Target, a tryptophanyl-tRNA synthetase from Pentapetalae: MFTKYLQEAFKVPLVIQLTDDEKCMWKNLTVEESQRLARENAKDIIACGFDVTRTFIFSDFDYVGGAFYKNMVKVGKCVTYNKVVGIFGFTGEDHIGKVSFPPVQAVPSFPSSFPHLFGGQDNLRCLIPCAIDQDPYFRMTRDVAPRIGYQKPALIESSFFPACRYI

Starting design, a 63-residue minibinder: MDLDDFVFFFLNADGRYFQLVVYLSPNGPDTPESRERFRRRIRRIEKRFGIPLRVIFAGDDDR

Predicted structure:
């Protein structure tokens, strides 16, 4: 409803990323279990009554590639290993899959990641509602955006939003 | 879905694998006046849902 309310109130397209790859990396889950749980999340999201003509829901396992992946590479050229470790608190014990995930979460902020929705449009503003503990992900994104010729996302943060990675 | 359903959904999102991304309408001028109009709209949303919101504009400094 809150995200649906924003969609209705601003009459804007909505993109919803299912980070099944993230959950697979942080939990003791197989790829197949993570995909199954992502489909359950998609059903719950659809049941909230979003406008399906203005909403794109995707799984990272299914969608990452093409323009999305090119944007991940552009982000990755801007952020050093030491910076990622410092921002996200990774240690030498963390698998490279965890360390390499931040670009995947960053690039949905850029409309060019979804050319089938927005074509070559680069003048759209992105607004991201997020939990306060997700701030490091989007602060990194805001730092990188101008370096690669993109607009910074705007944020709406609240301590009342659950972290999607919680547990 | 109403506010109670939304709050219930978020409170029970444990074990879910998603990030929400919202796209806004086309650019307008970033002026003190346009920012204040947006903040008034956000305050109405805060009041409606009972949830404090912090806004960071695209053009804000990142401290």
């Amino acid at each position: 409803m809150f995200t649906k309310y924003l969609q209705e109130a601003f009459k804007v397209p909505l993109v919803i990323q299912l980070t099944d790859d993230e959950k697979c990396m942080w939990k003791n889950l197989t790829v197949e279990e993570s995909q199954r749980l992502a489909r359950e999340n998609a059903k719950d999201i659809i049941a909230c009554g979003f406008d399906v003509t203005r909403t794109f829901i995707f799984s990272d396992f299914d969608y990452v590639g093409g323009a999305f992946y090119k944007n991940m590479v552009k982000v990755g050229k801007c952020v050093t290993y030491n910076k990622v470790v410092g921002i996200f608190g990774f240690t030498g014990e963390d698998h490279i899959g965890k360390v390499s995930f931040p670009p995947v979460q960053a690039v949905p902020s850029f409309p060019s990641s979804f050319p089938h929705l927005f074509g070559g449009q680069d003048n759209l503003r992105c607004l991201i509602p997020c939990a306060i503990d997700q701030d490091p992900y989007f602060r990194m994104t805001r730092d990188v955006a101008p370096r690669i010729g993109y607009q910074k996302p705007a944020l709406i943060e609240s301590s009342f939003f659950p972290a999607c990675r919680y547990i | 879905m109403d506010l109670d359903d939304f709050v219930f959904f978020f409170l029970n999102a444990d074990g879910r694998y998603f990030q929400l991304v919202v796209y806004l309408s086309p650019n307008g001028p970033d002026t003190p006046e346009s920012r204040e109009r947006f903040r008034r709209r956000i305050r109405r949303i805060e009041k409606r849902f009972g949830i404090p919101l912090r806004v960071i504009f695209a053009g804000d400094d990142d401290r």

The site spans the target's strands at Leu14–Leu18, Arg125–Ala131 and Ala154–Ser158, with neighboring helices and loops. The starting binder lays strand 19–24 against the first two and strand 54–56 against the third. Nothing here was made or tested: all structures and binding effects are computed.

## Round 1

Phe18→Gly + Leu20→His + Leu24→Asn + Asp60→Arg in the binder is predicted to weaken binding greatly. No reliable pose emerges. The first three swaps remove hydrophobic side chains that lay against the target, including its Ile45, Ile16 and Leu127, and the fourth puts positive charge near its Arg142. Any could contribute. The starting design remains the working design.

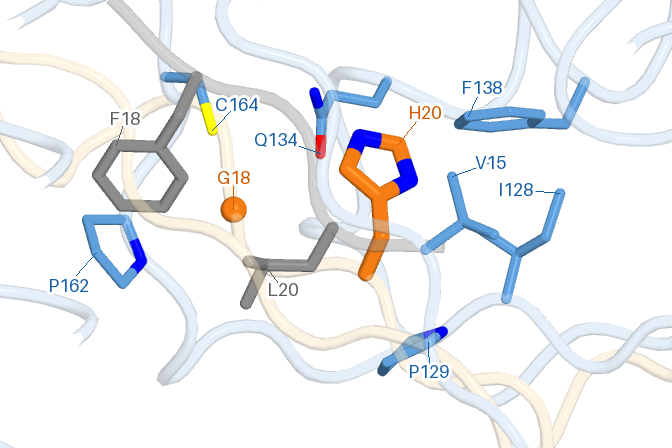
Leu20→His and Phe18→Gly, overlaid on the earlier pose near target Val15, Pro129 and Phe138, with old side chains gray, new ones orange and target residues blue. Only one of the repeated predictions is pictured each time, with dashes for its possible hydrogen bonds; some don't hold up in repeat predictions, and the text doesn't count them.

## Round 2

Once Val21→Tyr is in the sequence, predicted affinity is higher. Valine touched the target's Val15 and Pro108. Tyrosine keeps these and the backbone pairing, reaches Cys126, Ile128 and Phe138, and hydrogen-bonds to Gln17 and the Gln105 backbone. It seems to fill a pocket that valine left partly empty. The swap joins the working design.

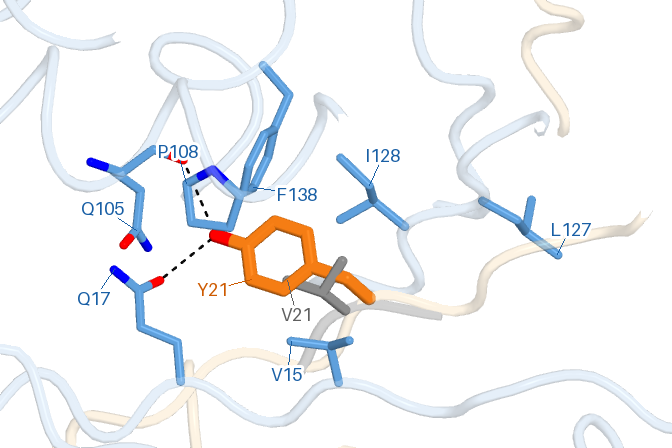
Val21→Tyr among target Gln17, Gln105, Pro108 and Phe138.

## Round 3

The computed effect of Phe18→Asp + Tyr23→Glu + Arg41→Phe + Phe49→Leu is unfavorable. The binder docks differently. Asp18 loses the target's Leu18 and Ile45, and Glu23 leaves its patch around Pro111 and Phe118. Charges probably suit these hydrophobic spots poorly, and new packing by binder Phe41 and Leu49 does not compensate. The set is dropped.

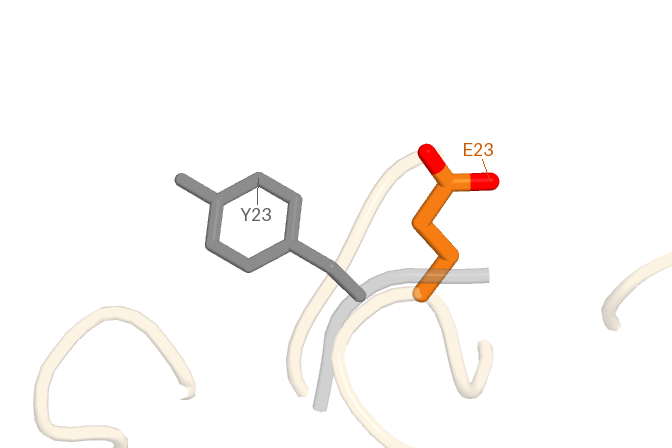
Tyr23→Glu, with the old binder overlaid on the new pose and no target residue near enough to draw.

## Round 4

Provided Gly15→Pro + Pro29→Ile is present, the binder's hold is expected to tighten. Ile29 rests against the target's Arg125 and Leu127, where proline made no lasting contact. Pro15 has no stable partner but may stiffen its loop. The pose also shifts, so neither swap can take sole credit. Both carry forward.

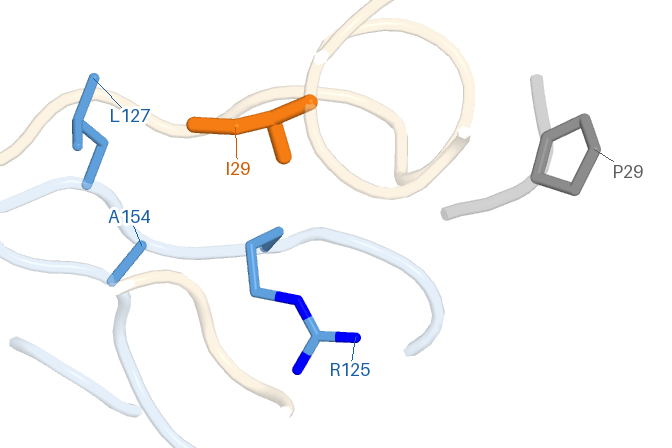
Pro29→Ile beside target Arg125 and Leu127, with the old binder overlaid on the new pose.

## Round 5

Introducing Val22→Ala + Tyr23→Phe is predicted to leave binding about intact. Ala22 retains the backbone bond to the target's Leu127. Phe23 loses a hydrogen bond to its Pro108 but stays in the same hydrophobic patch and pairs with the Pro13 backbone. The working design is unchanged.

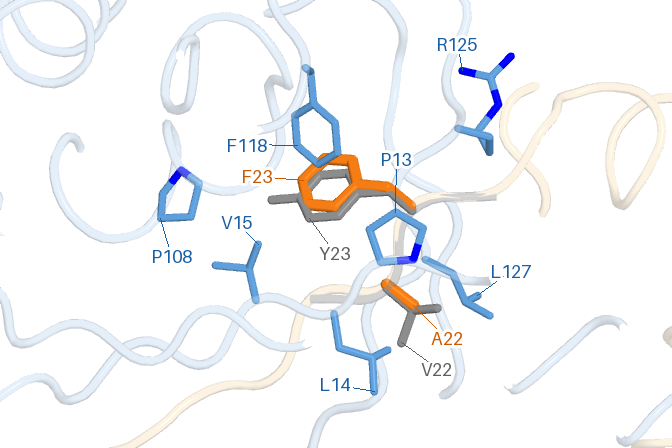
Tyr23→Phe and Val22→Ala near target Pro13, Phe118 and Leu127.

## Round 6

When you put Met1→Ile + Asp2→Ala + Val55→Phe + Asp61→Asn into the binder, modelled affinity falls. Ile1 loses methionine's contact with the target's Cys48, while Phe55 gains its Leu127 and Ile156. Positions 2 and 61 hardly engage either way. The contacts do not clearly explain the decline, and the swaps are discarded.

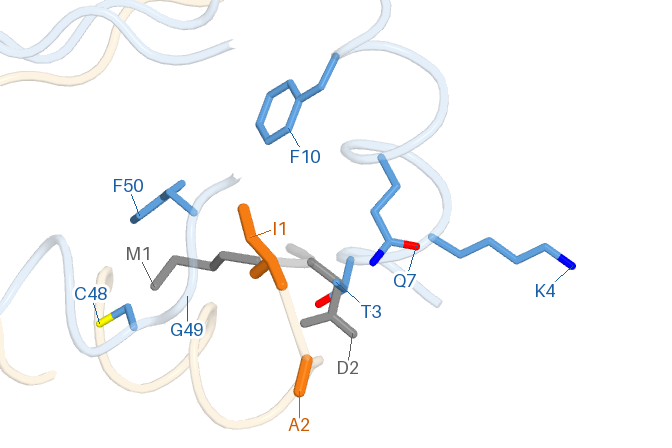
Met1→Ile and Asp2→Ala near target Thr3, Cys48 and Phe50.

## Round 7

Arg16→Leu + Gln19→Asn + Tyr21→Phe + Tyr23→Phe leaves predicted binding roughly as is. Leu16 only grazes the target. Both phenylalanines keep most of the ring packing, while Asn19 hydrogen-bonds to the target's Gln17 and Gln105, the former partners of Tyr21. The ring at 21 may therefore matter more than its hydroxyl, though Asn19 could be compensating. None is kept.

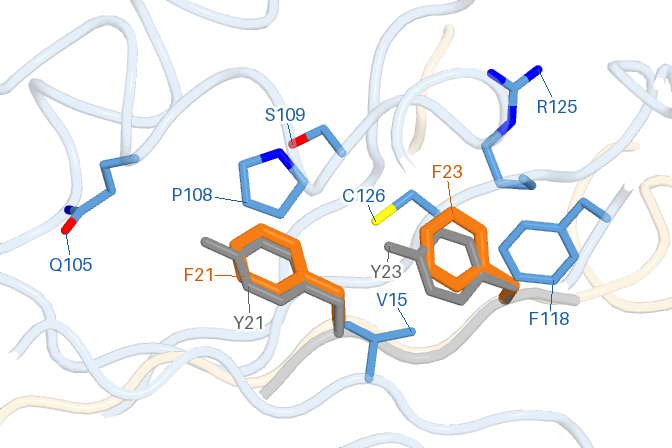
Tyr21→Phe and Tyr23→Phe near target Val15, Pro108 and Phe118.

## Round 8

With Phe6→Ser + Arg54→Lys in the sequence, expected affinity is essentially unchanged. Binder Phe6 merely brushed the target's Thr3, so serine has little to lose. Lys54 preserves both the backbone pairing with its Glu157 and the like charge near its Arg139. The working design stands.

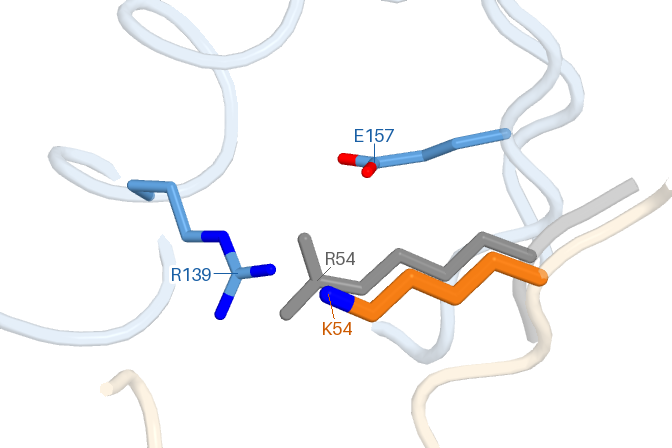
Arg54→Lys beside target Arg139 and Glu157.

## Round 9

Leu3→Val + Tyr17→Ser + Val22→Asn + Tyr23→Met is strongly unfavorable in the prediction. The binder no longer docks convincingly. Before, its Leu3 touched the target's Phe2, Tyr17 lay against Lys23, and Val22 and Tyr23 sat in the paired strand. Losing the ring at 23 or adding polarity at 22 may be responsible, but neither is isolated. The set is dropped.

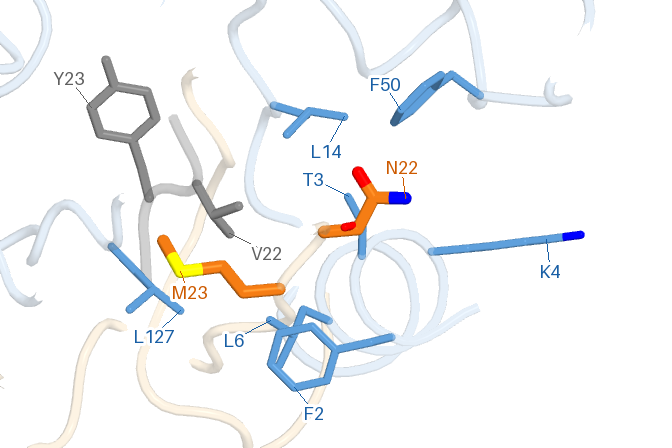
Tyr23→Met and Val22→Asn, overlaid on the earlier pose near target Leu6, Leu14 and Leu127.

## Round 10

With Tyr23→Phe alone, the modelled grip holds about steady. The ring still meets the target's Val15, Pro111 and Phe118, and a backbone bond to Pro13 appears as the bond to Pro108 goes. The hydroxyl looks dispensable. The working design keeps tyrosine.

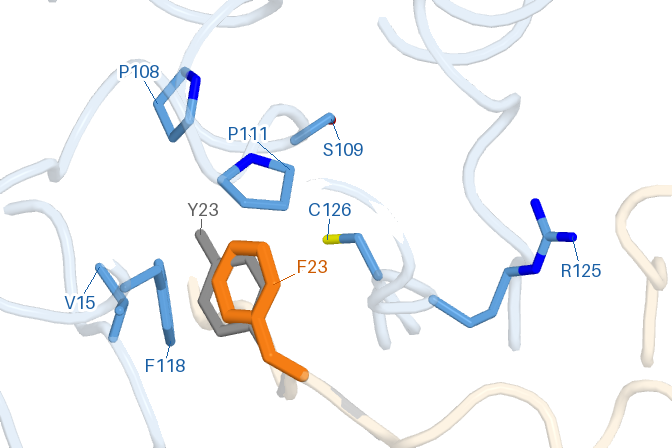
Tyr23→Phe among target Val15, Pro111 and Phe118.

## Round 11

Introducing Tyr17→Arg + Tyr23→Phe + Phe38→Ile + Leu53→Phe is predicted to raise binding. Arg17 leaves the target's Thr19 and Lys23 to hydrogen-bond with Asn41 and form a salt bridge with Asp44. Phe53 keeps the target's Ile156 and trades Phe161 for Ser158, while Ile38 gives up its packing. Since Phe23 alone was neutral, the gain probably involves the others, with the new charge pair one candidate. All four enter the working design.

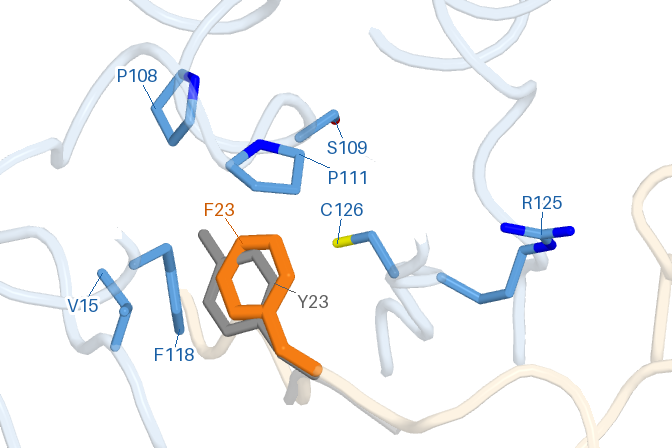
Tyr23→Phe near target Ser109, Pro111 and Cys126.

## Round 12

When Val22→Phe + Phe53→Tyr + Arg54→Lys + Phe57→His goes in, computed affinity falls sharply. Phe22 keeps its backbone pairing but shifts its packing from the target's Val12 and Leu127 to Phe10 and Leu14. Tyr53 loses the target's Ile156, and Lys54 lacks arginine's salt bridges to Asp135 and Glu157. His57 retains its backbone bond. Lysine was tolerated in round 8, so crowding at 22 or polarity at 53 may contribute. None carries forward.

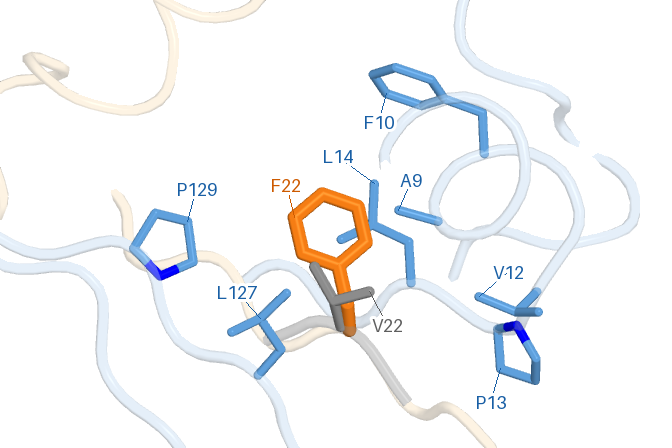
Val22→Phe near target Phe10, Leu14 and Leu127.

## Round 13

Phe9→Leu in the binder leaves predicted binding much the same. Leucine loses the ring's contact with the target's Phe2, suggesting that this helix contact adds little. The working design keeps Phe9.

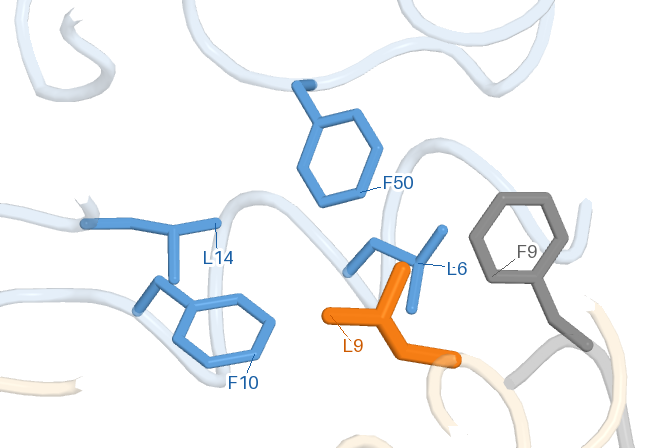
Phe9→Leu near target Leu6 and Phe10, with the old binder overlaid on the new pose.

## Round 14

Once Phe18→Asn is in place, expected affinity is far lower. Phenylalanine lay against the target's Ile16 and Ile45, whereas asparagine reaches only Ile16. A small polar amide presumably covers this hydrophobic surface poorly. This single swap suggests that losing Phe18 also hurt in rounds 1 and 3. Phenylalanine stays.

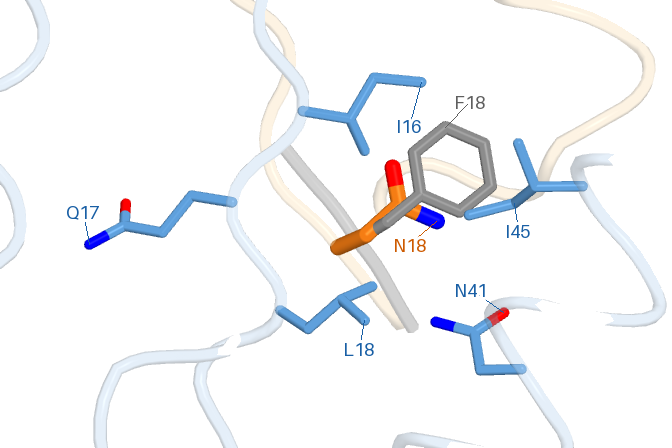
Phe18→Asn beside target Ile16, Leu18 and Ile45.

## Round 15

The modelled effect of Leu11→Phe + Ile51→Met + Phe57→Leu + Asp62→Thr is unfavorable. Thr62 loses aspartate's salt bridges to the target's Arg139, Arg142 and Lys152, a plausible but unisolated cause. Leu57 loses a backbone bond to its Arg142, Met51 leaves its Cys164, and Phe11 moves from its Phe161 toward Pro129. The swaps are discarded.

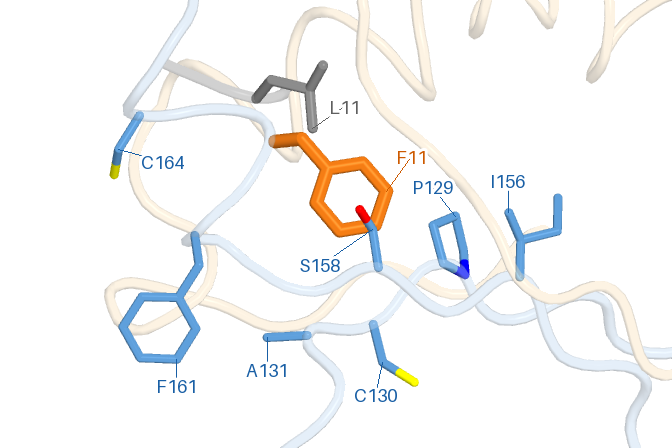
Leu11→Phe near target Pro129, Ser158 and Phe161.

## Round 16

Provided Phe18→Pro + Ile51→Val is present, the predicted hold loosens greatly. The pose shifts, Val51 loses the target's Cys164, and binder Arg17 loses its hydrogen bonds to Asn41. Pro18 touches the target's Leu18 and Ile45, but it is small and constrains the backbone, so it probably cannot replace an aromatic ring. Neither swap is kept.

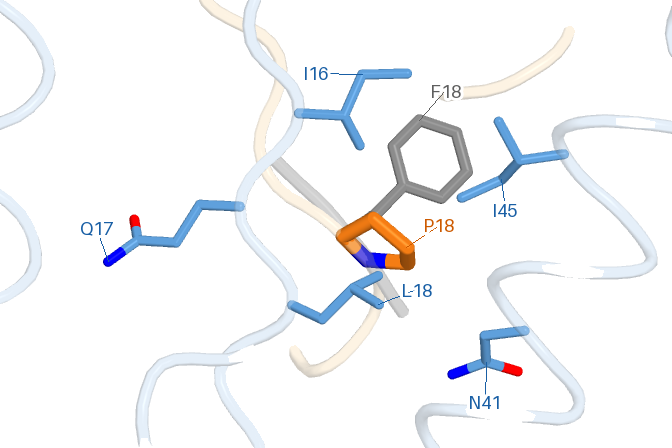
Phe18→Pro beside target Ile16, Leu18 and Ile45.

## Round 17

Introducing Arg16→Leu is expected to leave binding largely intact. Position 16 moves from the target's Lys23 to its Asn41, and binder Arg17 loses its hydrogen bonds there. Those bonds may be replaceable, or offset by new contacts at the binder's N-terminus. The working design is unchanged.

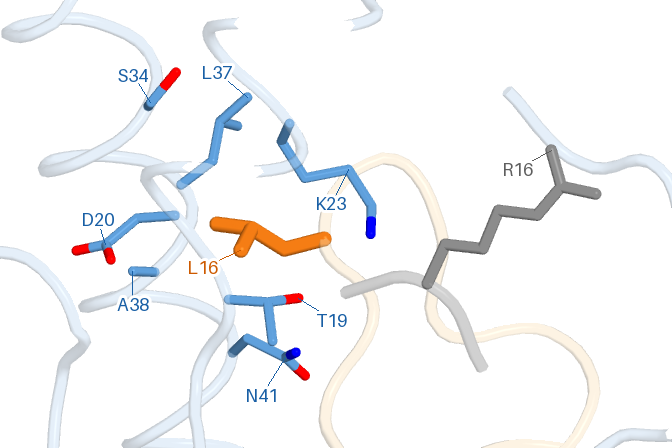
Arg16→Leu near target Lys23 and Asn41, with the old binder overlaid on the new pose.

## Round 18

When you put Gln19→Asn into the binder, predicted affinity roughly holds. The backbone pairing with the target's Gln17 persists, while the shorter amide exchanges Pro129 and Phe138 for hydrogen bonds to Gln17 and Gln105. The trade appears even, and glutamine stays.

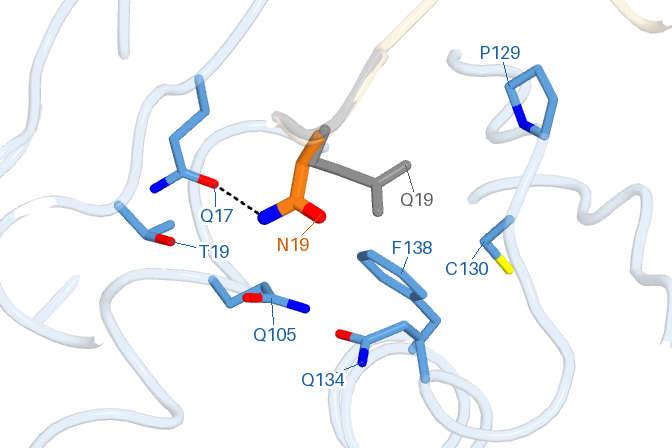
Gln19→Asn among target Gln17, Gln105, Pro129 and Phe138.

## What the target wants

The best design, from round 11, is: MDLDDFVFFFLNADPRRFQLYVFLSPNGIDTPESRERIRRRIRRIEKRFGIPFRVIFAGDDDR

It carries Gly15→Pro + Tyr17→Arg + Val21→Tyr + Tyr23→Phe + Pro29→Ile + Phe38→Ile + Leu53→Phe. It is predicted to bind far better than the start, with a confidently modelled interface.

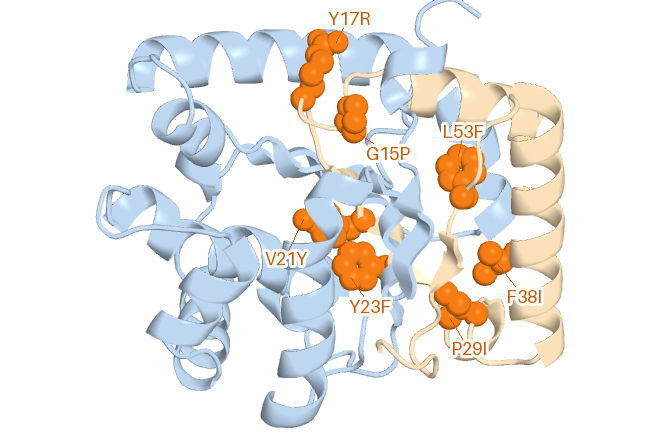
The final complex, with the target pale blue, the binder pale orange and side chains that differ from the start as orange spheres.

The predictions favor a binder strand at 19–24 that pairs with the target's backbone on both sides, supported by a second strand against its Leu155 and Glu157. Single swaps give the clearest lessons. Binder position 18 favors a large hydrophobe, phenylalanine here, against the target's Ile16 and Ile45. Position 21 favors an aromatic ring reaching its Pro108, Ile128 and Phe138. Position 23 takes tyrosine or phenylalanine beside its Pro111 and Phe118, and position 19 takes either amide.

Grouped swaps give weaker support for a small hydrophobe at binder position 22, leucines at 20 and 24, isoleucine at 29 against the target's Leu127, and arginine at 17 facing its Asp44. They also favor aspartate at 62 beside its Arg139, Arg142 and Lys152. Binder positions 6, 9 and 16 appear tolerant.

Above all, the predictions argue against small or polar residues at 18. Less certainly, they disfavor losing the ring at 23, adding bulk or polarity at 22, and removing the negative charge at 62.